Reading the interface of a minibinder against HypA

The starting design is a 73-residue minibinder that lies against the hydrogenase maturation factor HypA from Bacillota, using its N-terminal loop and its first and third helices. All structures and outcomes here are computed predictions, with no measured affinities behind them.

Target sequence: MHELSLMEGVMEIVKDSAAQNNIKRVKHLKLVVGKFSMALPDSLRFAFDALAGVEELFQGAVLEIEEKDIICLCQQCQQRTTIEDGFHFVCSSCGSIRLEIVQGRELYLDYYEGDEN

Starting design: QRYPSEEGNKKLHLNYQKESGYRVLLMIAREEGLSLDVAEEFMETVKDVTPDQPMAVVNAFDKYFQKLLEEIQ

Predicted complex (target, then binder):
């Protein structure tokens, strides 16, 4: 599953950092996920729960997900359009299809919190 | 104590942008009844891009996204 593999990658980042910082328990992780990232928040949470359950480092850890809207910049009129209606990619101001996606495809680990005990 | 992870994120972000871009182009092509060639060309273009060229994947996606939107017209 796409979200499972993605969460494995996120957890490897955290495990490597925790080892370098002598962190024994992760308390909180924050991901930023765009609505057009093709990663579903509910599936990411399911993957997190499954993977965290077998690692002492993540025992009791809470996953926070910040979701970002899809925003396009129109190349013809320079107005911004939020894509809300099932991915209809036209400028709401001038009807142009010359659009650049400027937000909504994000996926990254913002930060994690942990302690040495 | 809050720990950012910028270096790990670069690799994660690059690989993710390739896969996400491919899936987005596939989804649009399927919904509009278009050929999948645009999505395949995108993936062929970016498959070997390395983290020292972060804009290469972004620029390729923008090019192929526009090409696909024009085919809907």

In the binder's loop, R2 forms a salt bridge with target E113, and Y3 pairs its backbone with target strand residue Y112. Helix 1 runs past target I13, S37, F36 and M38, while helix 3 covers target F89, I97 and I101. Each mutant is made from the best design so far, called the parent, and compared with it. Mutations always refer to the binder.

1. G8A/V24Y changes two helix 1 residues: G8 grazes target I13, and V24 rests on target F36 and M38. Does binding rise? Prediction: no, it falls, and the parent stays. The mutant cannot be placed reliably on the target, so there are no new contacts to read. Tyrosine may be too bulky for the space valine fills, but either mutation could be responsible.

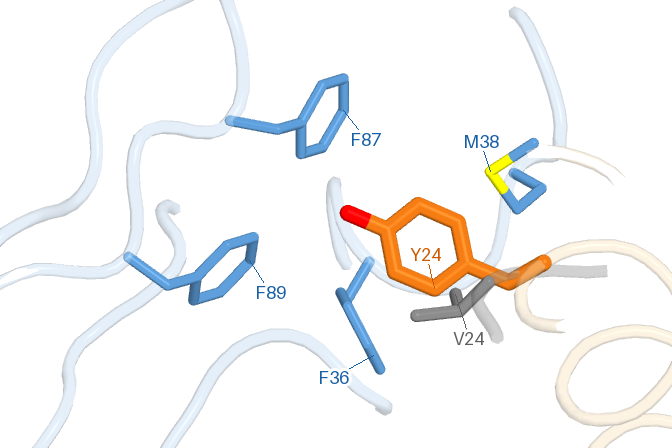
V24Y beside target F36, M38, F87 and F89, with the old side chain gray, the new one orange and target residues blue. These views use one predicted model apiece and draw its polar contacts as dashes; the text counts only contacts that most of the models share.

2. Y16F removes the hydroxyl from a helix 1 tyrosine that hydrogen bonds to target S37 and lies against target L6, S37 and L107. Would you call the result a stronger or weaker binder? Prediction: neither; it is comparable, and is not kept. Phenylalanine touches the same residues without the hydrogen bonds, which suggests that the hydroxyl adds little here.

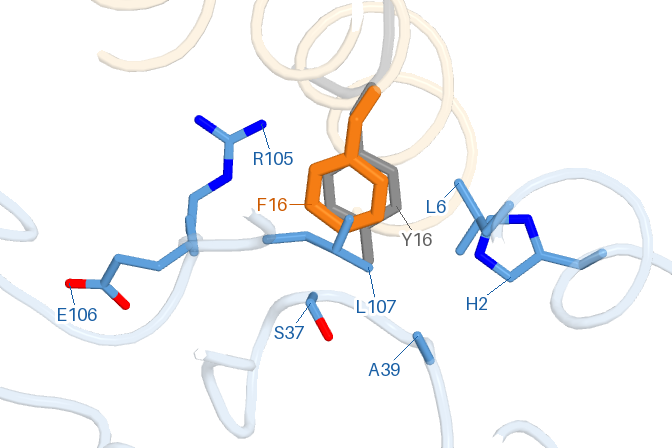
Y16F among target L6, S37, R105 and L107.

3. Q17L replaces a helix 1 glutamine that hydrogen bonds to target R105. Should you worry that it will wreck binding? Prediction: no, it should enhance it, and this mutant becomes the parent. Leucine lies against R105, probably along the hydrocarbon part of the arginine. Nearby, binder H13 gains a hydrogen bond to the R105 backbone and binder L12 reaches target L107, though some other contacts lapse. The benefit may come partly from the helix settling differently.

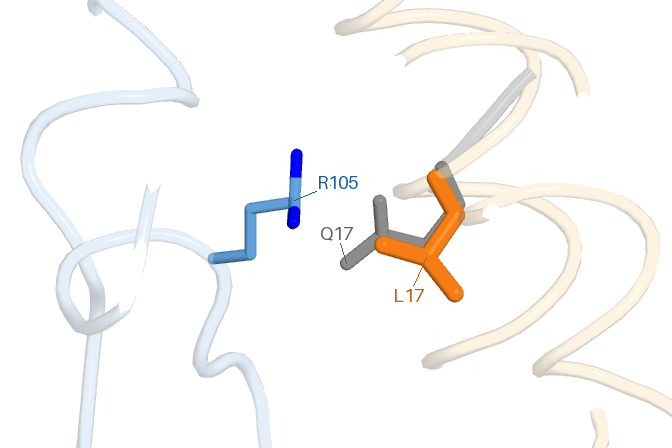
Q17L next to target R105.

4. R2V/D62S removes two charges. Loop residue R2 leans on target Y111 and pairs with target E113, while D62 in helix 3 now forms a salt bridge with target R105. Is this mutant expected to bind more strongly? Prediction: no, more weakly, so it is set aside. Both salt bridges vanish. V2 takes over the backbone pairing with target Y112, and binder Y3 leaves target N21 and I23. Either the lost charges or the slipped loop could explain the decline.

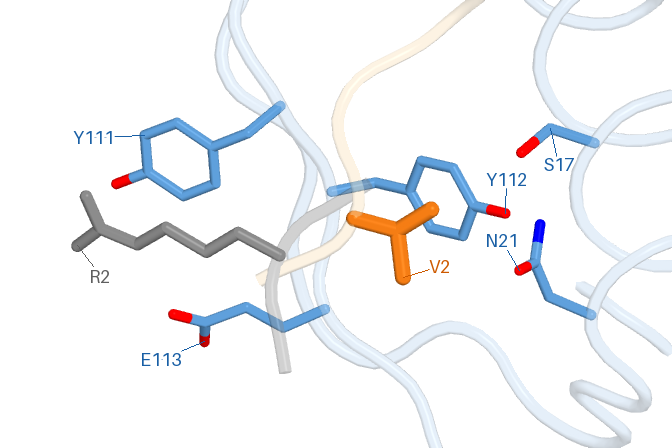
R2V near target N21, Y111, Y112 and E113.

5. Y16F/F65L alters two aromatics. In this parent, Y16 hydrogen bonds to the target backbone at G34, S37 and G104, and F65 in helix 3 sits on target F89 and I101. Would you say the pair raises binding? Prediction: it does, by a large margin, and both mutations carry forward. F16 gives up the hydrogen bonds and adds contact with target F36, while L65 keeps only F89. It is tempting to credit leucine, since Y16F alone was neutral, but that was before Q17L, when the tyrosine sat differently. The two together may let the helices fit the target better.

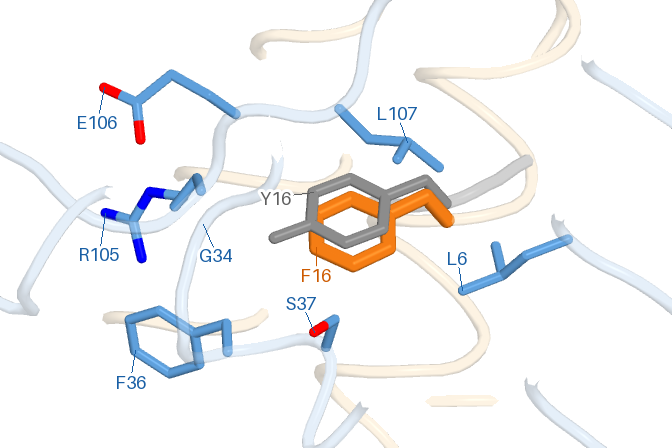
Y16F surrounded by target G34, F36, S37, R105 and L107.

6. Y3A/L65I trims loop residue Y3, which nestles against target N21, I23 and Y112, and reshapes L65, which touches target F89. Would this compromise the binder's hold? Prediction: yes, it likely would, and the parent stands. I65 still meets F89, but A3 only brushes target D110 and loses the backbone pairing with Y112. The missing ring is the likelier cause, as it seems to anchor the loop, though neither mutation is tested alone.

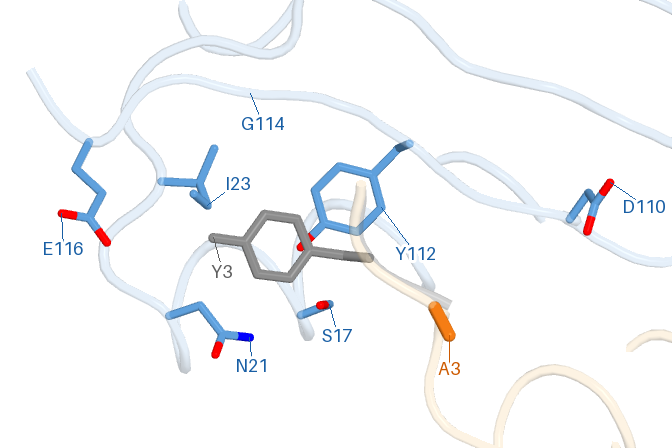
Y3A near target N21, I23, D110 and Y112.

7. Q1M/R23E changes the first residue, which skims target Y112 through G114, and reverses the charge of R23, a helix 1 residue resting on target H2. Does binding go up? Prediction: no, it stays flat, and neither mutation is retained. Binder M1 makes a backbone hydrogen bond with target G114, and E23 turns to target M38. Unless the effects cancel, neither original side chain seems essential.

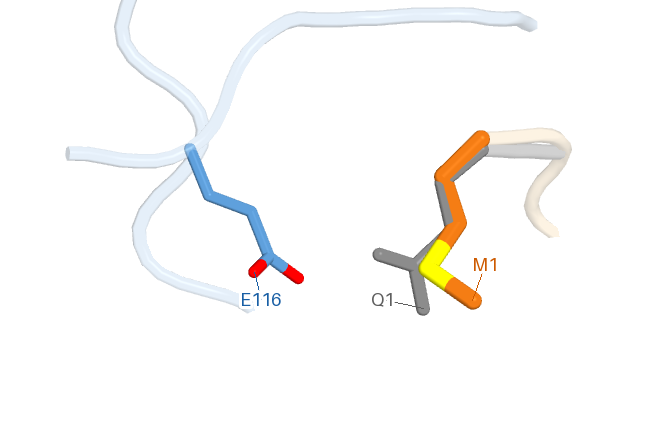
Q1M beside target E116.

8. R2G/D62E strips away the arginine side chain that meets target Y111 and E113, and lengthens the acid paired with target R105. Is the result a stronger or weaker binder? Prediction: much weaker, so the parent remains. E62 keeps its salt bridge, whereas G2 offers only a backbone pairing with target Y112. Together with mutant 4, this points toward R2 as important, and glycine may also make the loop too flexible. Position 62 changes in both mutants, however, so its share is unresolved.

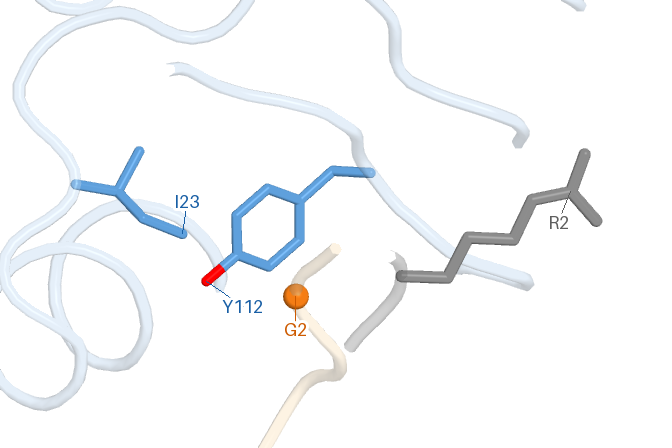
R2G near target I23 and Y112, with the old binder laid onto the new pose.

9. P4T/M27V replaces a loop proline in faint contact with target D110 and a helix 1 methionine lying on target F87. Is there reason to fear for binding? Prediction: no, it should improve, and this becomes the parent. T4 hydrogen bonds to the backbone of target L109, and V27 touches target M38 as well as F87. Threonine can donate hydrogen bonds where proline cannot, and compact valine may suit the nonpolar patch, so either could contribute.

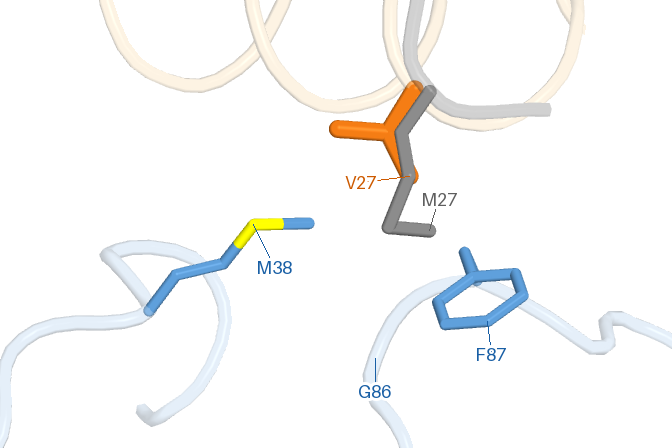
M27V beside target M38, G86 and F87.

10. N15K/E70D involves N15 in helix 1, which has no consistent target partner, and E70 in helix 3, which just reaches target I97. Is this mutant expected to bind more tightly? Prediction: no, it appears comparable, and is not adopted. K15 hydrogen bonds to target S5 and D70 forms a salt bridge with target R98, but binder L12 loses target V10 and L107. Exposed polar pairs compete with water, which may be why the new ones bring no net gain.

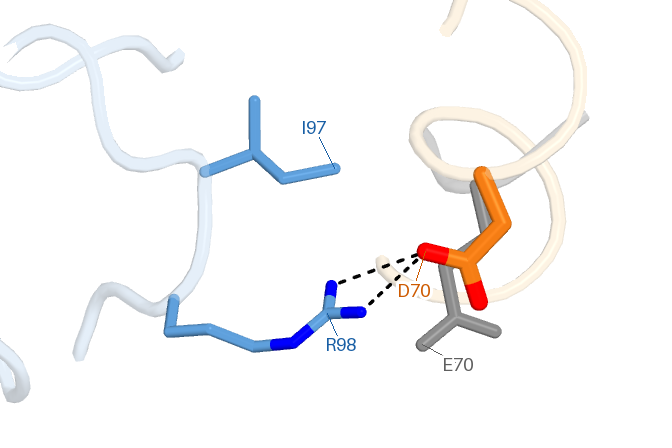
E70D next to target I97 and R98.

11. G21L adds a side chain where helix 1 passes lightly over target F36. Would you say it raises binding? Prediction: it doesn't; binding is flat, and glycine stays. L21 presses against F36, but binder F16 moves off target F36 and S37. One contact seems simply to be traded for another.

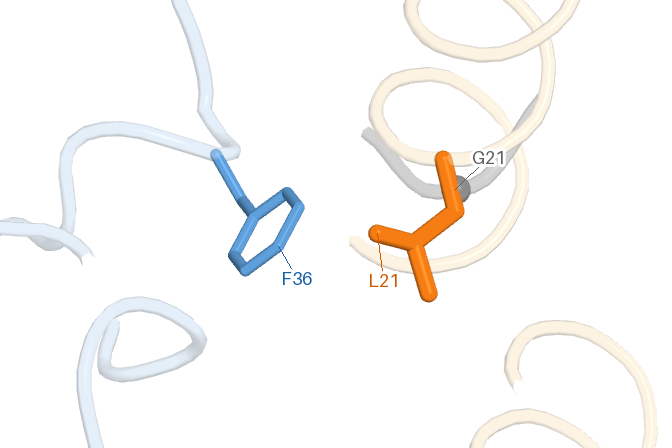
G21L beside target F36.

12. I28K puts a charge in place of a helix 1 isoleucine that contacts target F87 and F89. Is it likely to loosen the binder's grip? Prediction: unlikely; the grip probably stays the same, and the parent is unchanged. Lysine still lies along F87 and hydrogen bonds to its backbone. That bond may offset the lost contact with F89, with the lysine's long hydrocarbon stem doing part of isoleucine's job.

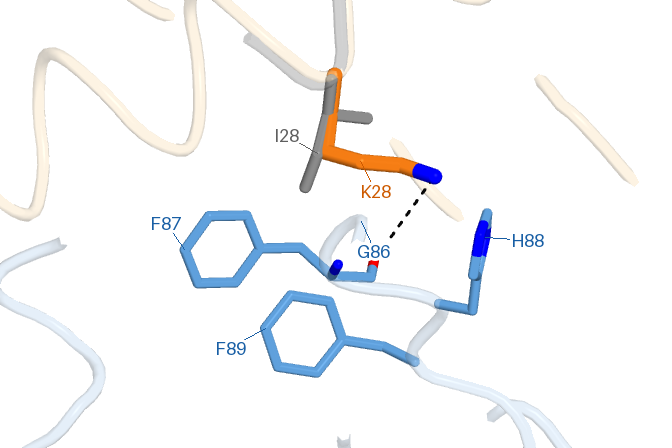
I28K near target G86, F87, H88 and F89.

13. L12P/F61Y changes L12 in helix 1, tucked among target G9, V10, I13 and L107, and F61 in helix 3, set against target F36 and I101. Does binding increase? Prediction: no, it falls sharply, and the mutant is dropped. No dependable bound structure emerges. Proline within a helix removes a backbone hydrogen bond and could distort this stretch, although the added hydroxyl at 61 may also hurt.

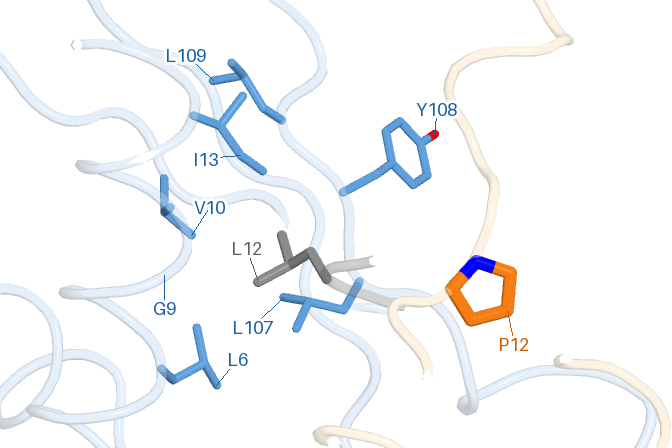
L12P among target G9, V10, I13 and L107, with the mutant laid onto the parent's pose.

14. R23L replaces the arginine that, in this parent, both touches and hydrogen bonds to target H2. Would you expect a stronger or weaker binder? Prediction: neither; it is about as before, so arginine stays. Leucine moves to target M38, as glutamate did in mutant 7. Positive, negative and nonpolar side chains all seem acceptable here, suggesting that the H2 contact is replaceable.

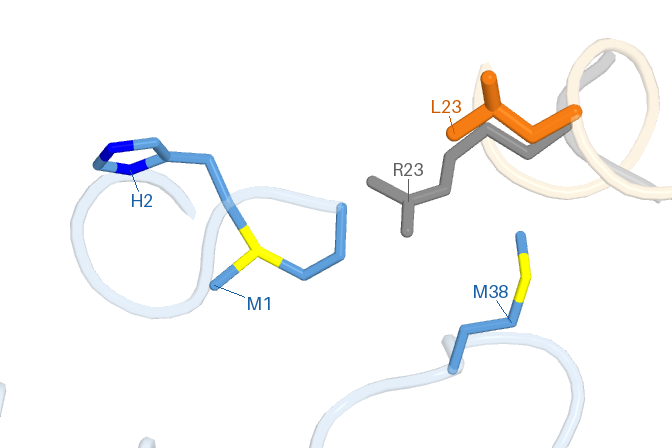
R23L near target M1, H2 and M38.

15. T4P/S5I changes neighbors in the binder's loop: T4 hydrogen bonds to the backbone of target L109, and S5 grazes target I13. Should you be concerned for binding? Prediction: yes, it worsens greatly, and the parent is retained. P4 has no lasting target contact, while I5 reaches target I13, L109 and Y112. The lost hydrogen bond may matter, but earlier parents managed with proline, so the bulky isoleucine may also strain the loop despite its added contacts.

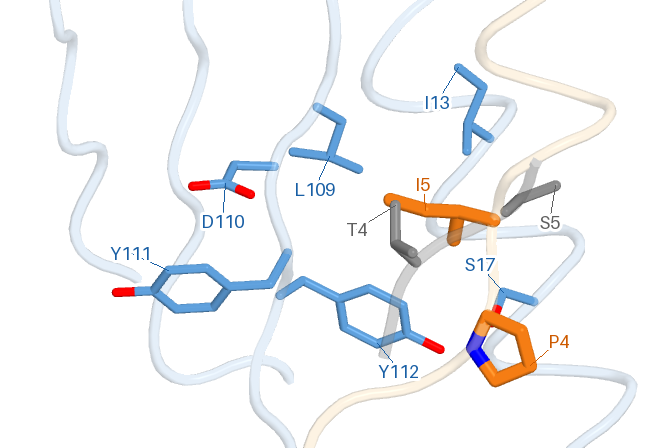
T4P and S5I near target I13, L109, D110 and Y112.

16. G8Y/L17Q puts a large ring at the glycine facing target I13, and returns the leucine lying on target R105 to glutamine. Is this mutant predicted to bind more strongly? Prediction: no, far more weakly, and it is discarded. Its position on the target is too uncertain to supply contacts. Reversing Q17L plausibly costs something, and this mutant and the first are both consistent with little room at position 8, though neither isolates it.

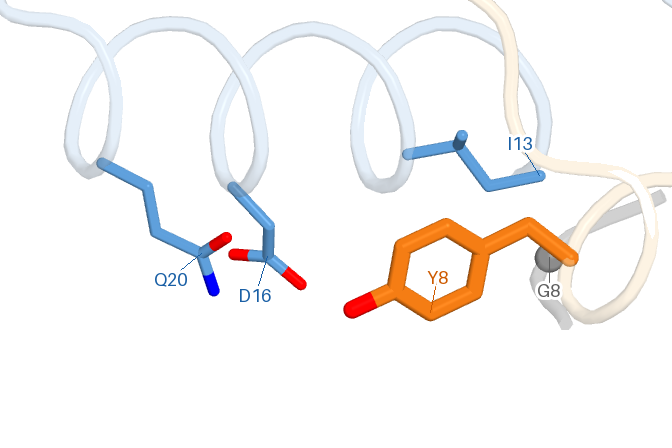
G8Y beside target I13, D16 and Q20.

17. L12Q/F61Y adds polarity to the leucine among target G9, V10, I13 and L107 and to the phenylalanine on target F36 and I101. Would you say this raises binding? Prediction: it doesn't; it lowers it substantially, and the parent stays. Q12 hydrogen bonds to the backbone of target L6 but loses V10, while Y61 keeps the same partners. Burying polar groups on nonpolar surfaces is a likely cost. Because F61Y also appears in mutant 13, neither loss can be pinned on position 12 alone.

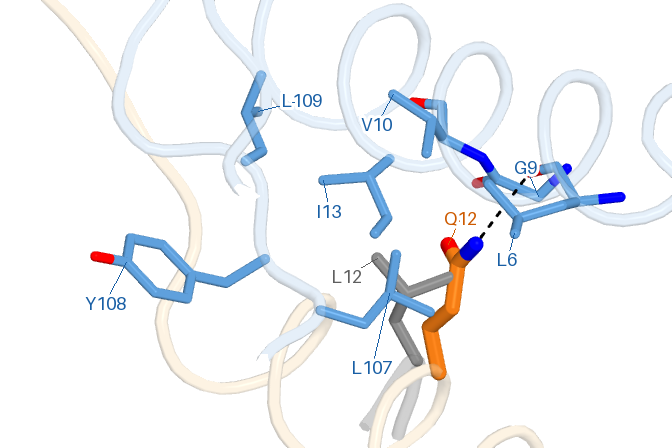
L12Q among target L6, G9, V10, I13 and L107.

The best design overall is mutant 9, which carries P4T/Y16F/Q17L/M27V/F65L. It is predicted to bind far better than the starting design, and its interface is modelled with confidence.

Final design: QRYTSEEGNKKLHLNFLKESGYRVLLVIAREEGLSLDVAEEFMETVKDVTPDQPMAVVNAFDKYLQKLLEEIQ

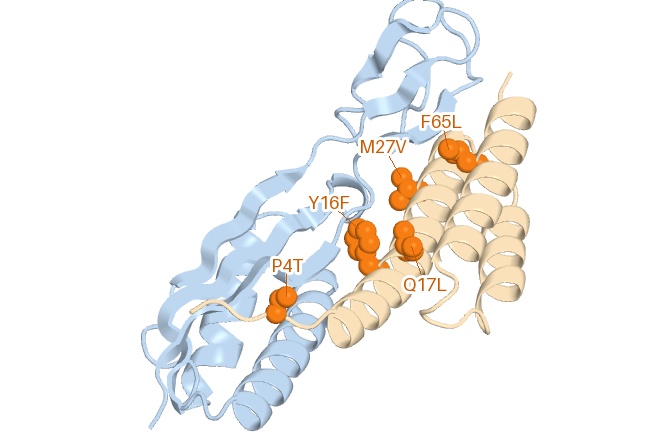
The whole final complex, with the target pale blue, the binder pale orange and side chains that differ from the start as orange spheres.

For this target, the predictions favor a largely nonpolar helical face flanked by a few specific polar contacts. On binder helix 1, that means leucine at 12 against target V10 and I13, phenylalanine at 16 against target F36 and L107, and leucine at 17 along target R105, the only gain traced to a single mutation. Compact valines at binder 24 and 27 meet the patch around target M38. On helix 3, F61 covers target F36 and I101, and leucines at 65 and 69 cover target F89.

In the binder's loop, the predictions favor arginine at 2 for target E113, tyrosine at 3 beside target Y112, and threonine at 4, which joins binder N9 in bonding to the backbone of target L109. An acid at binder 62 pairs with target R105. Binder positions 21, 23 and 28 tolerate the substitutions tried. Judging from paired mutations, the predictions argue against trimming R2 or Y3, adding bulk at 5, 8 or 24, placing proline at 4 or 12, and bringing polar groups into positions 12 and 61.